# Nanobody design against a Spiroplasma GGDEF domain-containing protein

The target sequence, from a Spiroplasma GGDEF domain-containing protein, was: MMDNNTLLLIDKNYRGNLNVSLLVIRKIVSYALRDMTEQFFADQIKCRIYEDNFLHIFVSGKVLQAENLPVLAQELYDAIKKELDYTLKIKPKNININFHH

The starting nanobody was: QVQLVESGGGVVQAGGSLRLSCAASGSISVIFYMAWYRQAPGNVRRLVAAINLGGSSTNYEDSVRGRFTISRDNAENTVSLQMNSLKPEDTAIYYCNVGYLTDDDDNIIQSWGQGTQVTVSS

The site spanned a target helix (L23 to R34), the following loop and a neighbouring strand (F41 to R48). Of the nanobody's binding loops, CDR1 lay mainly against the helix, CDR2 met its far end, and CDR3 reached from helix to strand.

All structures and binding outcomes here were computed, not measured. Numbering is sequential along each chain rather than by an antibody scheme, and residues are the binder's unless marked as the target's.

## The helix and its flanks

The first variant combined S29L and L53R. S29 had hydrogen-bonded to target R26, and L53 had rested against target Y31 and R34. The prediction flagged a possible large affinity loss. No reliable pose emerged; arginine may have been repelled by target R34.

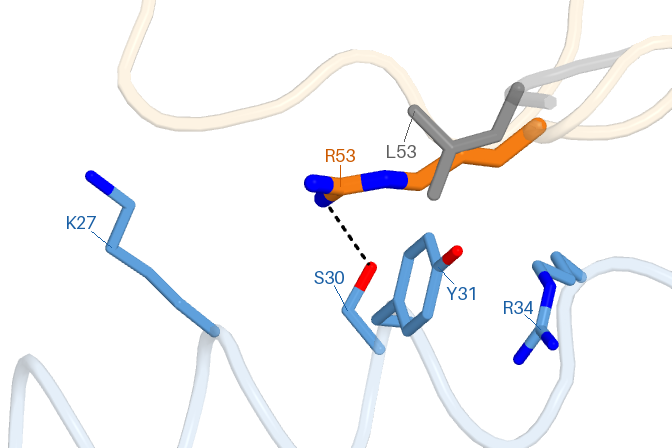
L53R near target K27, S30, Y31 and R34, with the old side chain gray, the new orange and target residues blue. Each close-up shows one of several predicted models, with close polar atoms joined by dashes; the text counts only contacts that most of the models share.

S29L was next combined with L53G and D103N. D103 had touched target L23 and hydrogen-bonded through its backbone to target N4. This binder was predicted to outbind the start and became the incumbent, the design to build on. L29 lay against target L23, R26 and K27, plausibly suiting their hydrocarbon portions. N103 added a backbone bond to target R26, and G54 gained one to target D35, perhaps because glycine at 53 let the loop settle differently. No substitution could be credited alone.

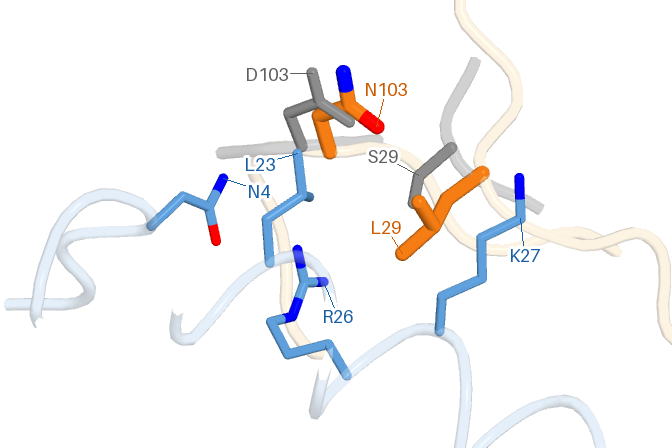
D103N and S29L near target N4, L23, R26 and K27.

G53A came with I108V. G53 had grazed target R34 and D35, while I108 had contacted target A42, D43 and I45. The variant's predicted binding fell far below the incumbent's. V108 kept its backbone pairing with target D43 but no longer reached target I45, and G54 lost its bond. Even a methyl group at 53 may have disturbed this loop arrangement.

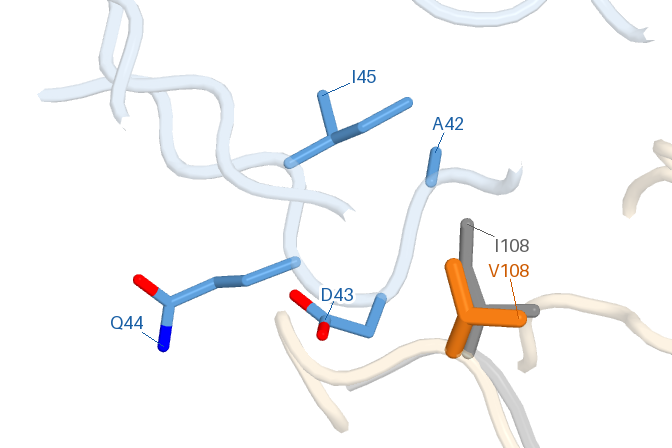
I108V near target A42, D43, Q44 and I45.

I31T and N52F replaced an isoleucine that brushed target R34 and an asparagine hydrogen-bonded to target D35. The thing to know is that they greatly weakened the modelled interaction. The pose was uncertain; a phenyl ring probably made a poor neighbour for the aspartate.

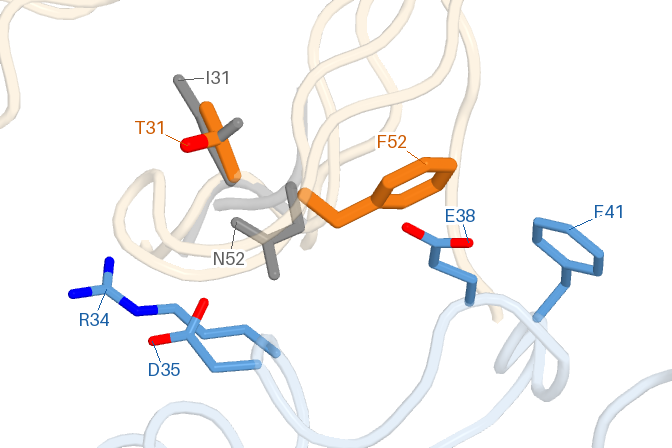
N52F and I31T overlaid on the earlier pose, near target R34, D35, E38 and F41.

V30P, F32S and G53M came together. V30 had touched target K27, S30 and Y31, F32 had bridged target S30, R34 and I45, and G53 had skimmed the helix end. Modelling flagged a possible steep drop in affinity. The binder shifted and L29 lost its helix packing. S32 hydrogen-bonded to target S30, but apparently could not replace the ring's bridge.

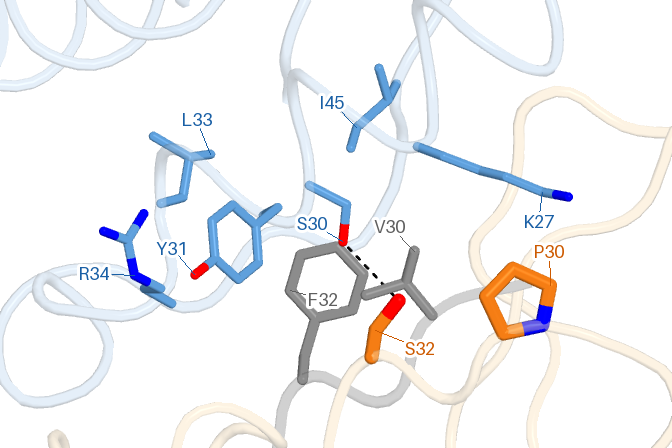
F32S and V30P near target K27, S30, Y31, R34 and I45.

## The strand edge and adjoining loop

N103E was paired with I108V. N103 had contacted target N4, L23 and R26, and I108 the strand. This binder was expected to underperform the incumbent. E103 preserved those contacts, while V108 again missed target I45, suggesting that isoleucine's extra reach mattered. The milder loss also cast suspicion on G53A in the earlier pairing.

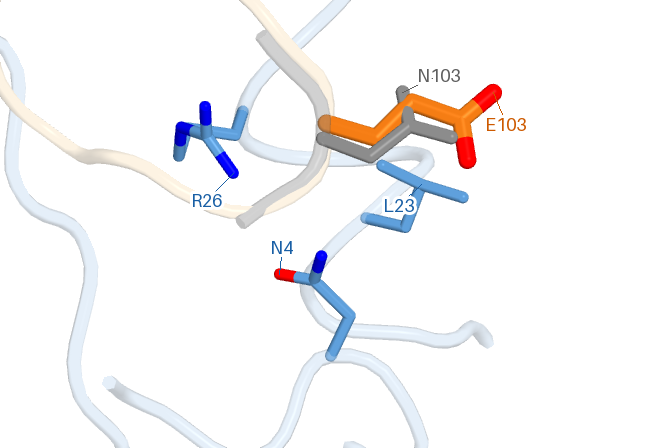
N103E near target N4, L23 and R26.

L29E, F32I and D106L changed two helix-packing residues and an aspartate that formed a salt bridge with target R48 and paired backbones with target I45. The variant's computed binding trailed the incumbent's by far. It found no dependable placement, plausibly because charge had replaced a nonpolar contact at 29, and the reverse at 106.

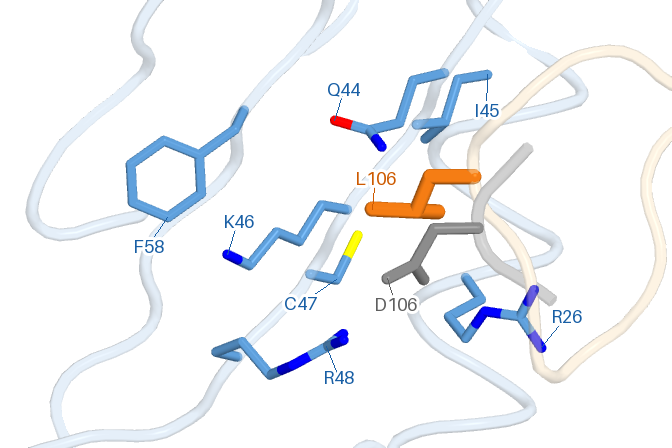
D106L overlaid on the earlier pose, near target R26, I45, K46 and R48.

S57T and D106Q altered the serine bonded to target E38 and the aspartate paired with target R48. What mattered was that they sharply weakened the predicted interaction. No trustworthy contacts could be read. Glutamine is polar but neutral, so the missing charge was a likely cause, though S57T was not ruled out.

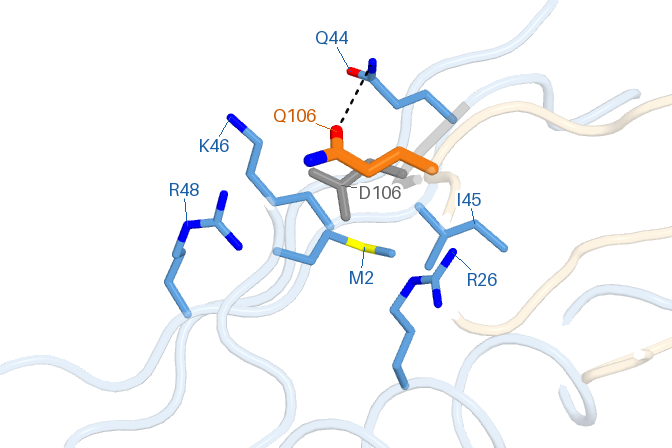
D106Q near target R26, Q44, K46 and R48.

G53L and G54W replaced the glycines beside target R34 and D35. The flag here was a possible large loss of predicted affinity. The pose was unresolved. Leucine at 53 had been accommodated in the start, so the bulky tryptophan may have been the greater obstacle.

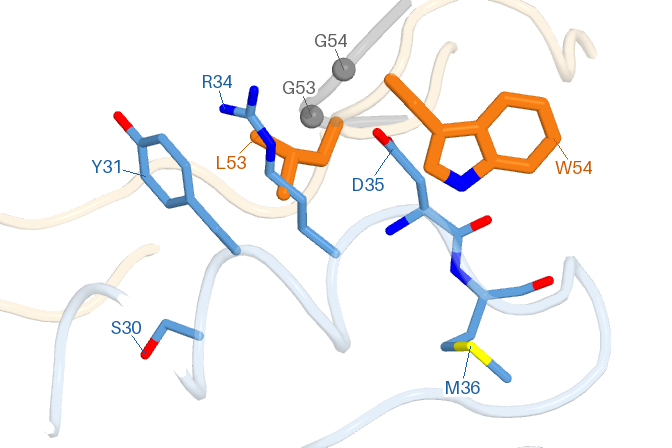
G54W and G53L overlaid on the earlier pose, near target Y31, R34 and D35.

G53L returned with N103Q and D106R, at positions that had faced target R34, N4 and R48, respectively. This binder was predicted to fall far short of the incumbent. It had no convincing pose, and arginine at 106 would probably repel the target's nearby positive charges.

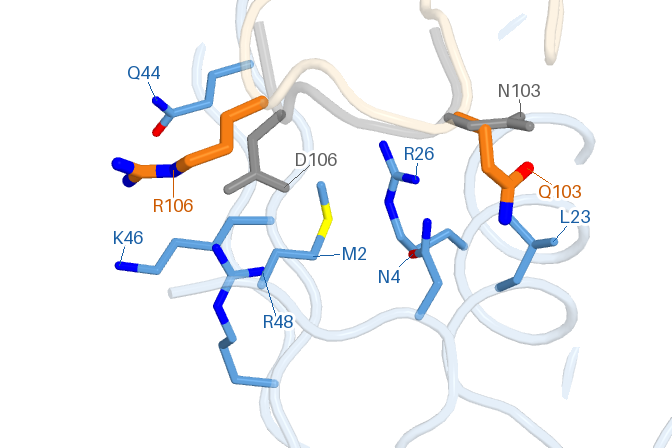
D106R and N103Q overlaid on the earlier pose, near target N4, R26, K46 and R48.

## The surface between helix and strand

V30T and G99R changed a valine lying against target K27, S30 and Y31 and a glycine with no consistent contact. The variant's modelled binding outperformed the incumbent's, and both substitutions were carried forward. T30 hydrogen-bonded to target S30, R99 lay against target F41, and new backbone bonds joined L29 to target K27 and G53 to target R34. Threonine offered a hydroxyl at about valine's size, and arginine offered reach; either could have helped.

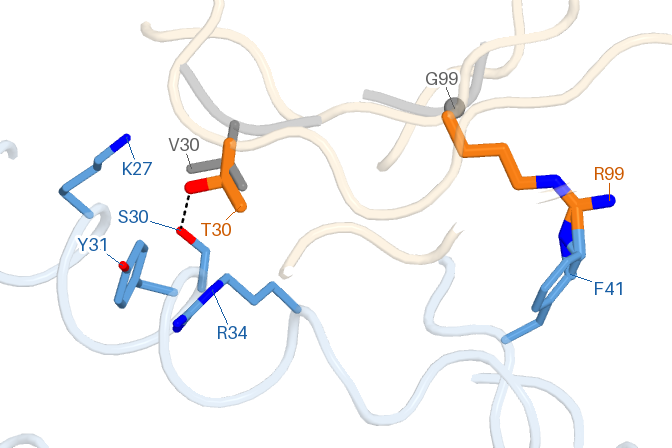
V30T and G99R near target K27, S30, Y31 and F41.

F32N, Y33Q and N107H followed. In the new incumbent, F32 had nestled among target S30, L33, R34 and I45, Y33 had touched target F41, and N107 had bonded to target Q44. The key point was a greatly weakened interaction in the model. No clear pose remained, perhaps because small polar groups could not replace the aromatic packing.

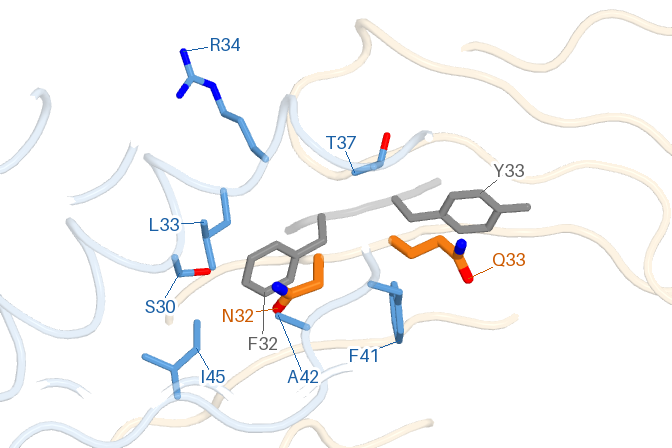
F32N and Y33Q near target S30, L33, R34, F41 and I45.

T58F, T102E and I108Q were combined. T58 had lacked a lasting contact, T102's backbone had bonded to target R26, and I108 had covered the strand. The prediction flagged a possible major affinity loss. The placement was unreliable; a polar amide at 108 may have suited target A42 and I45 poorly.

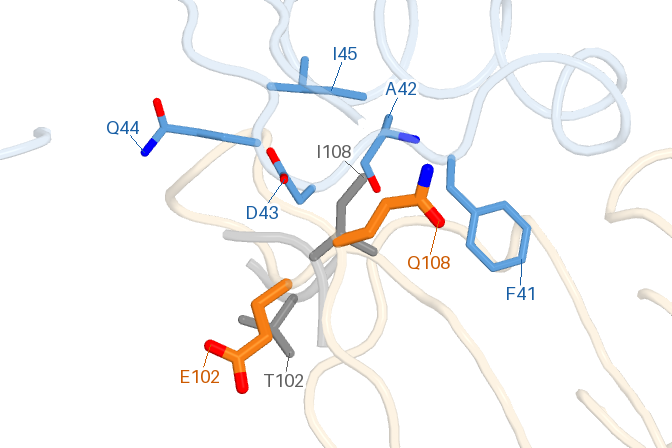
I108Q and T102E overlaid on the earlier pose, near target F41, A42, D43 and I45.

L29Y and L101F enlarged two leucines, the first seated on target L23, R26 and K27, the second only grazing target R26 and S30. This binder was expected to underperform the incumbent by a wide margin. In a shifted pose, F101 occupied L29's former patch, Y29 had no stable partner, and T30 lost its bond. The rings probably did not fit the earlier arrangement.

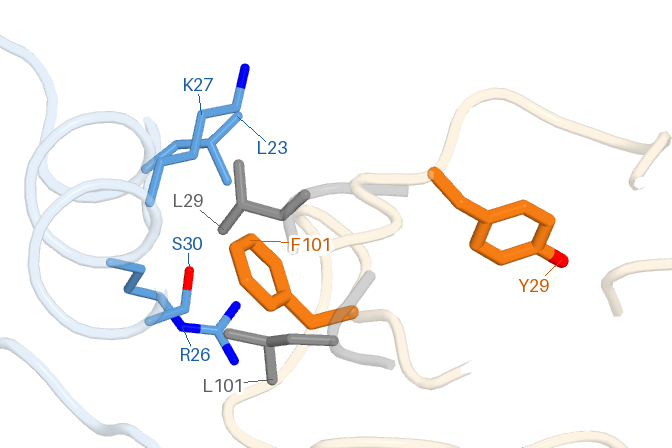
L101F and L29Y near target L23, R26, K27 and S30.

## The basic patch and aromatic contacts

T58H, N103S and D106Y replaced an unengaged threonine, the asparagine beside target N4, L23 and R26, and the aspartate now bridging target R26 and R48. The variant's predicted binding lagged far behind the incumbent's. As with every variant lacking D106, no reliable pose formed, again suggesting a need for its charge.

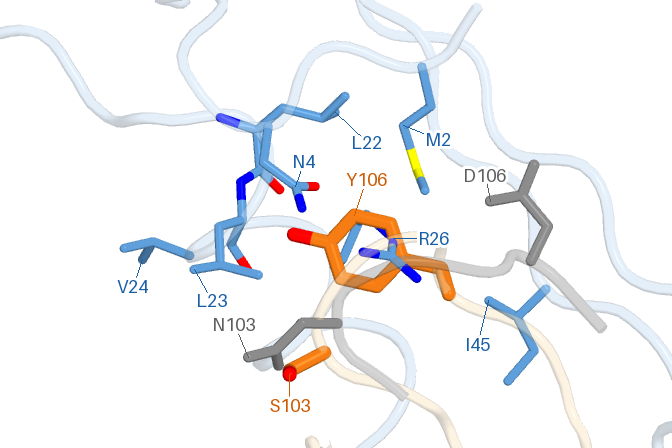
D106Y and N103S overlaid on the earlier pose, near target N4, L23, R26 and I45.

F32M, L101N and N103P changed the ring spanning helix and strand, the leucine skimming target S30, and the asparagine touching target L23. The thing to note was a weaker computed interaction. N101 bonded to target S30 while T30 stopped doing so. M32 missed target I45, and P103 kept its backbone bonds but missed target L23, so reduced packing was a plausible cause.

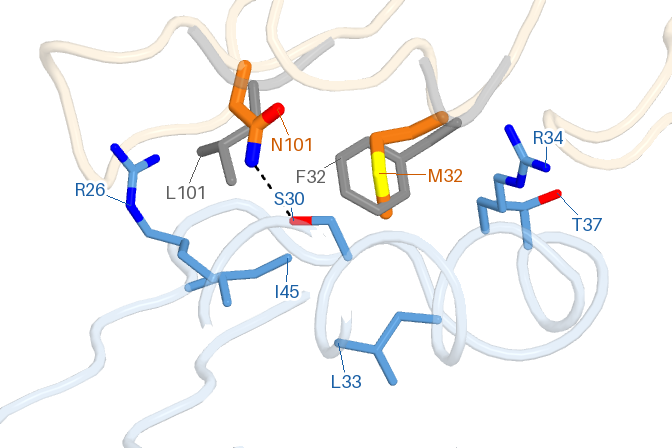
F32M and L101N near target R26, S30, L33, R34 and I45.

G53Y, G54D and I108N altered residues whose backbones had bonded to target R34, D35 and D43, respectively. Modelling flagged a possible severe affinity loss. No pose could be trusted. Crowding at 53, repulsion from target D35 and lost nonpolar packing at 108 could each have contributed.

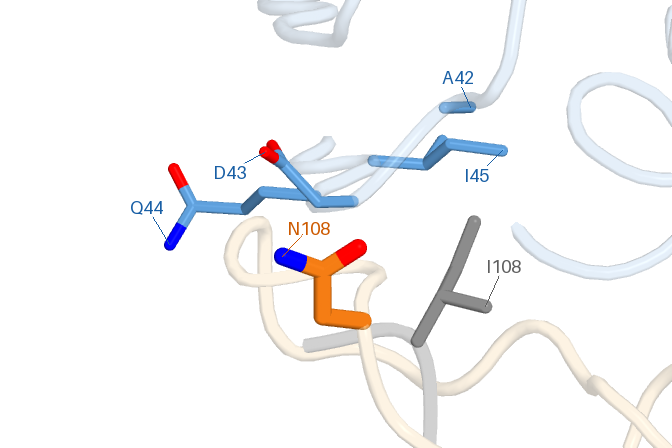
I108N overlaid on the earlier pose, near target A42, D43, Q44 and I45.

Y33G and R99Y replaced residues that had both leaned on target F41. This binder was predicted to roughly match the incumbent, which was kept. G33 made no persistent contact, while Y99 touched target T37 and hydrogen-bonded to the backbone of target A42, possibly offsetting the lost packing.

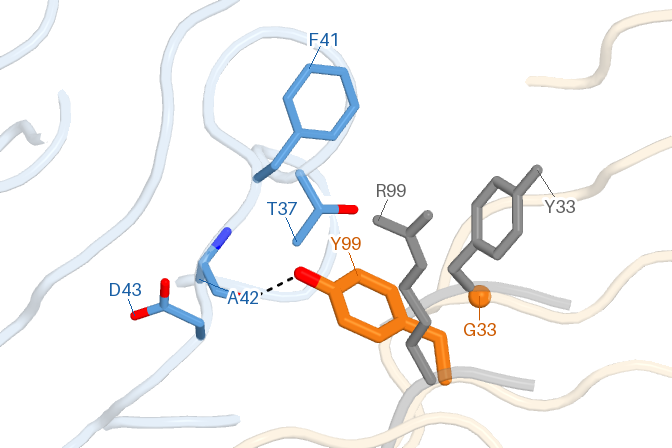
R99Y and Y33G near target T37, F41, A42 and D43.

## The whole interface

The best design carried S29L, V30T, L53G, G99R and D103N, and its predicted binding was far better than the start's.

Its sequence was: QVQLVESGGGVVQAGGSLRLSCAASGSILTIFYMAWYRQAPGNVRRLVAAINGGGSSTNYEDSVRGRFTISRDNAENTVSLQMNSLKPEDTAIYYCNVRYLTNDDDNIIQSWGQGTQVTVSS

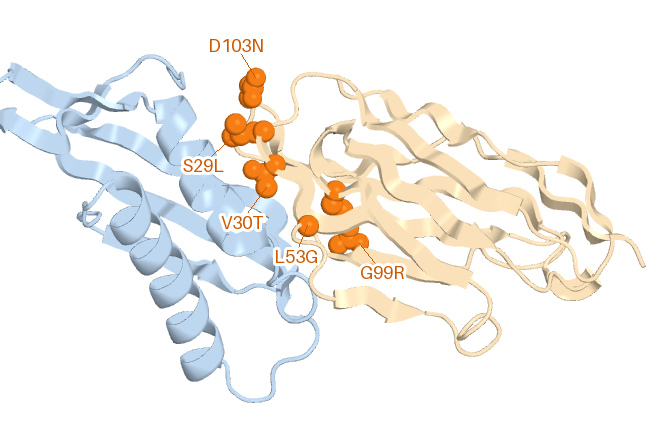
The final complex, with the target pale blue, the binder pale orange and side chains differing from the start as orange spheres.

Because substitutions always came in groups, preferences at single positions remained inferences. On the helix, the predictions favored leucine at 29, a small hydrogen-bonding threonine at 30, and phenylalanine at 32 reaching across to target I45. Along the strand, they favored backbone pairing, with aspartate at 106 facing target R26 and R48 and isoleucine at 108 supplying nonpolar packing. Glycines at 53 and 54 suited backbone bonding at the helix end, and asparagine at 103 also bonded through its backbone. Positions 33 and 99, near target F41, accepted more than one arrangement.

The predictions argued against removing the charge at 106, adding side chains to the CDR2 glycines at 53 and 54, shortening 32 or 108 or making them polar, and placing aromatic rings at both 29 and 101.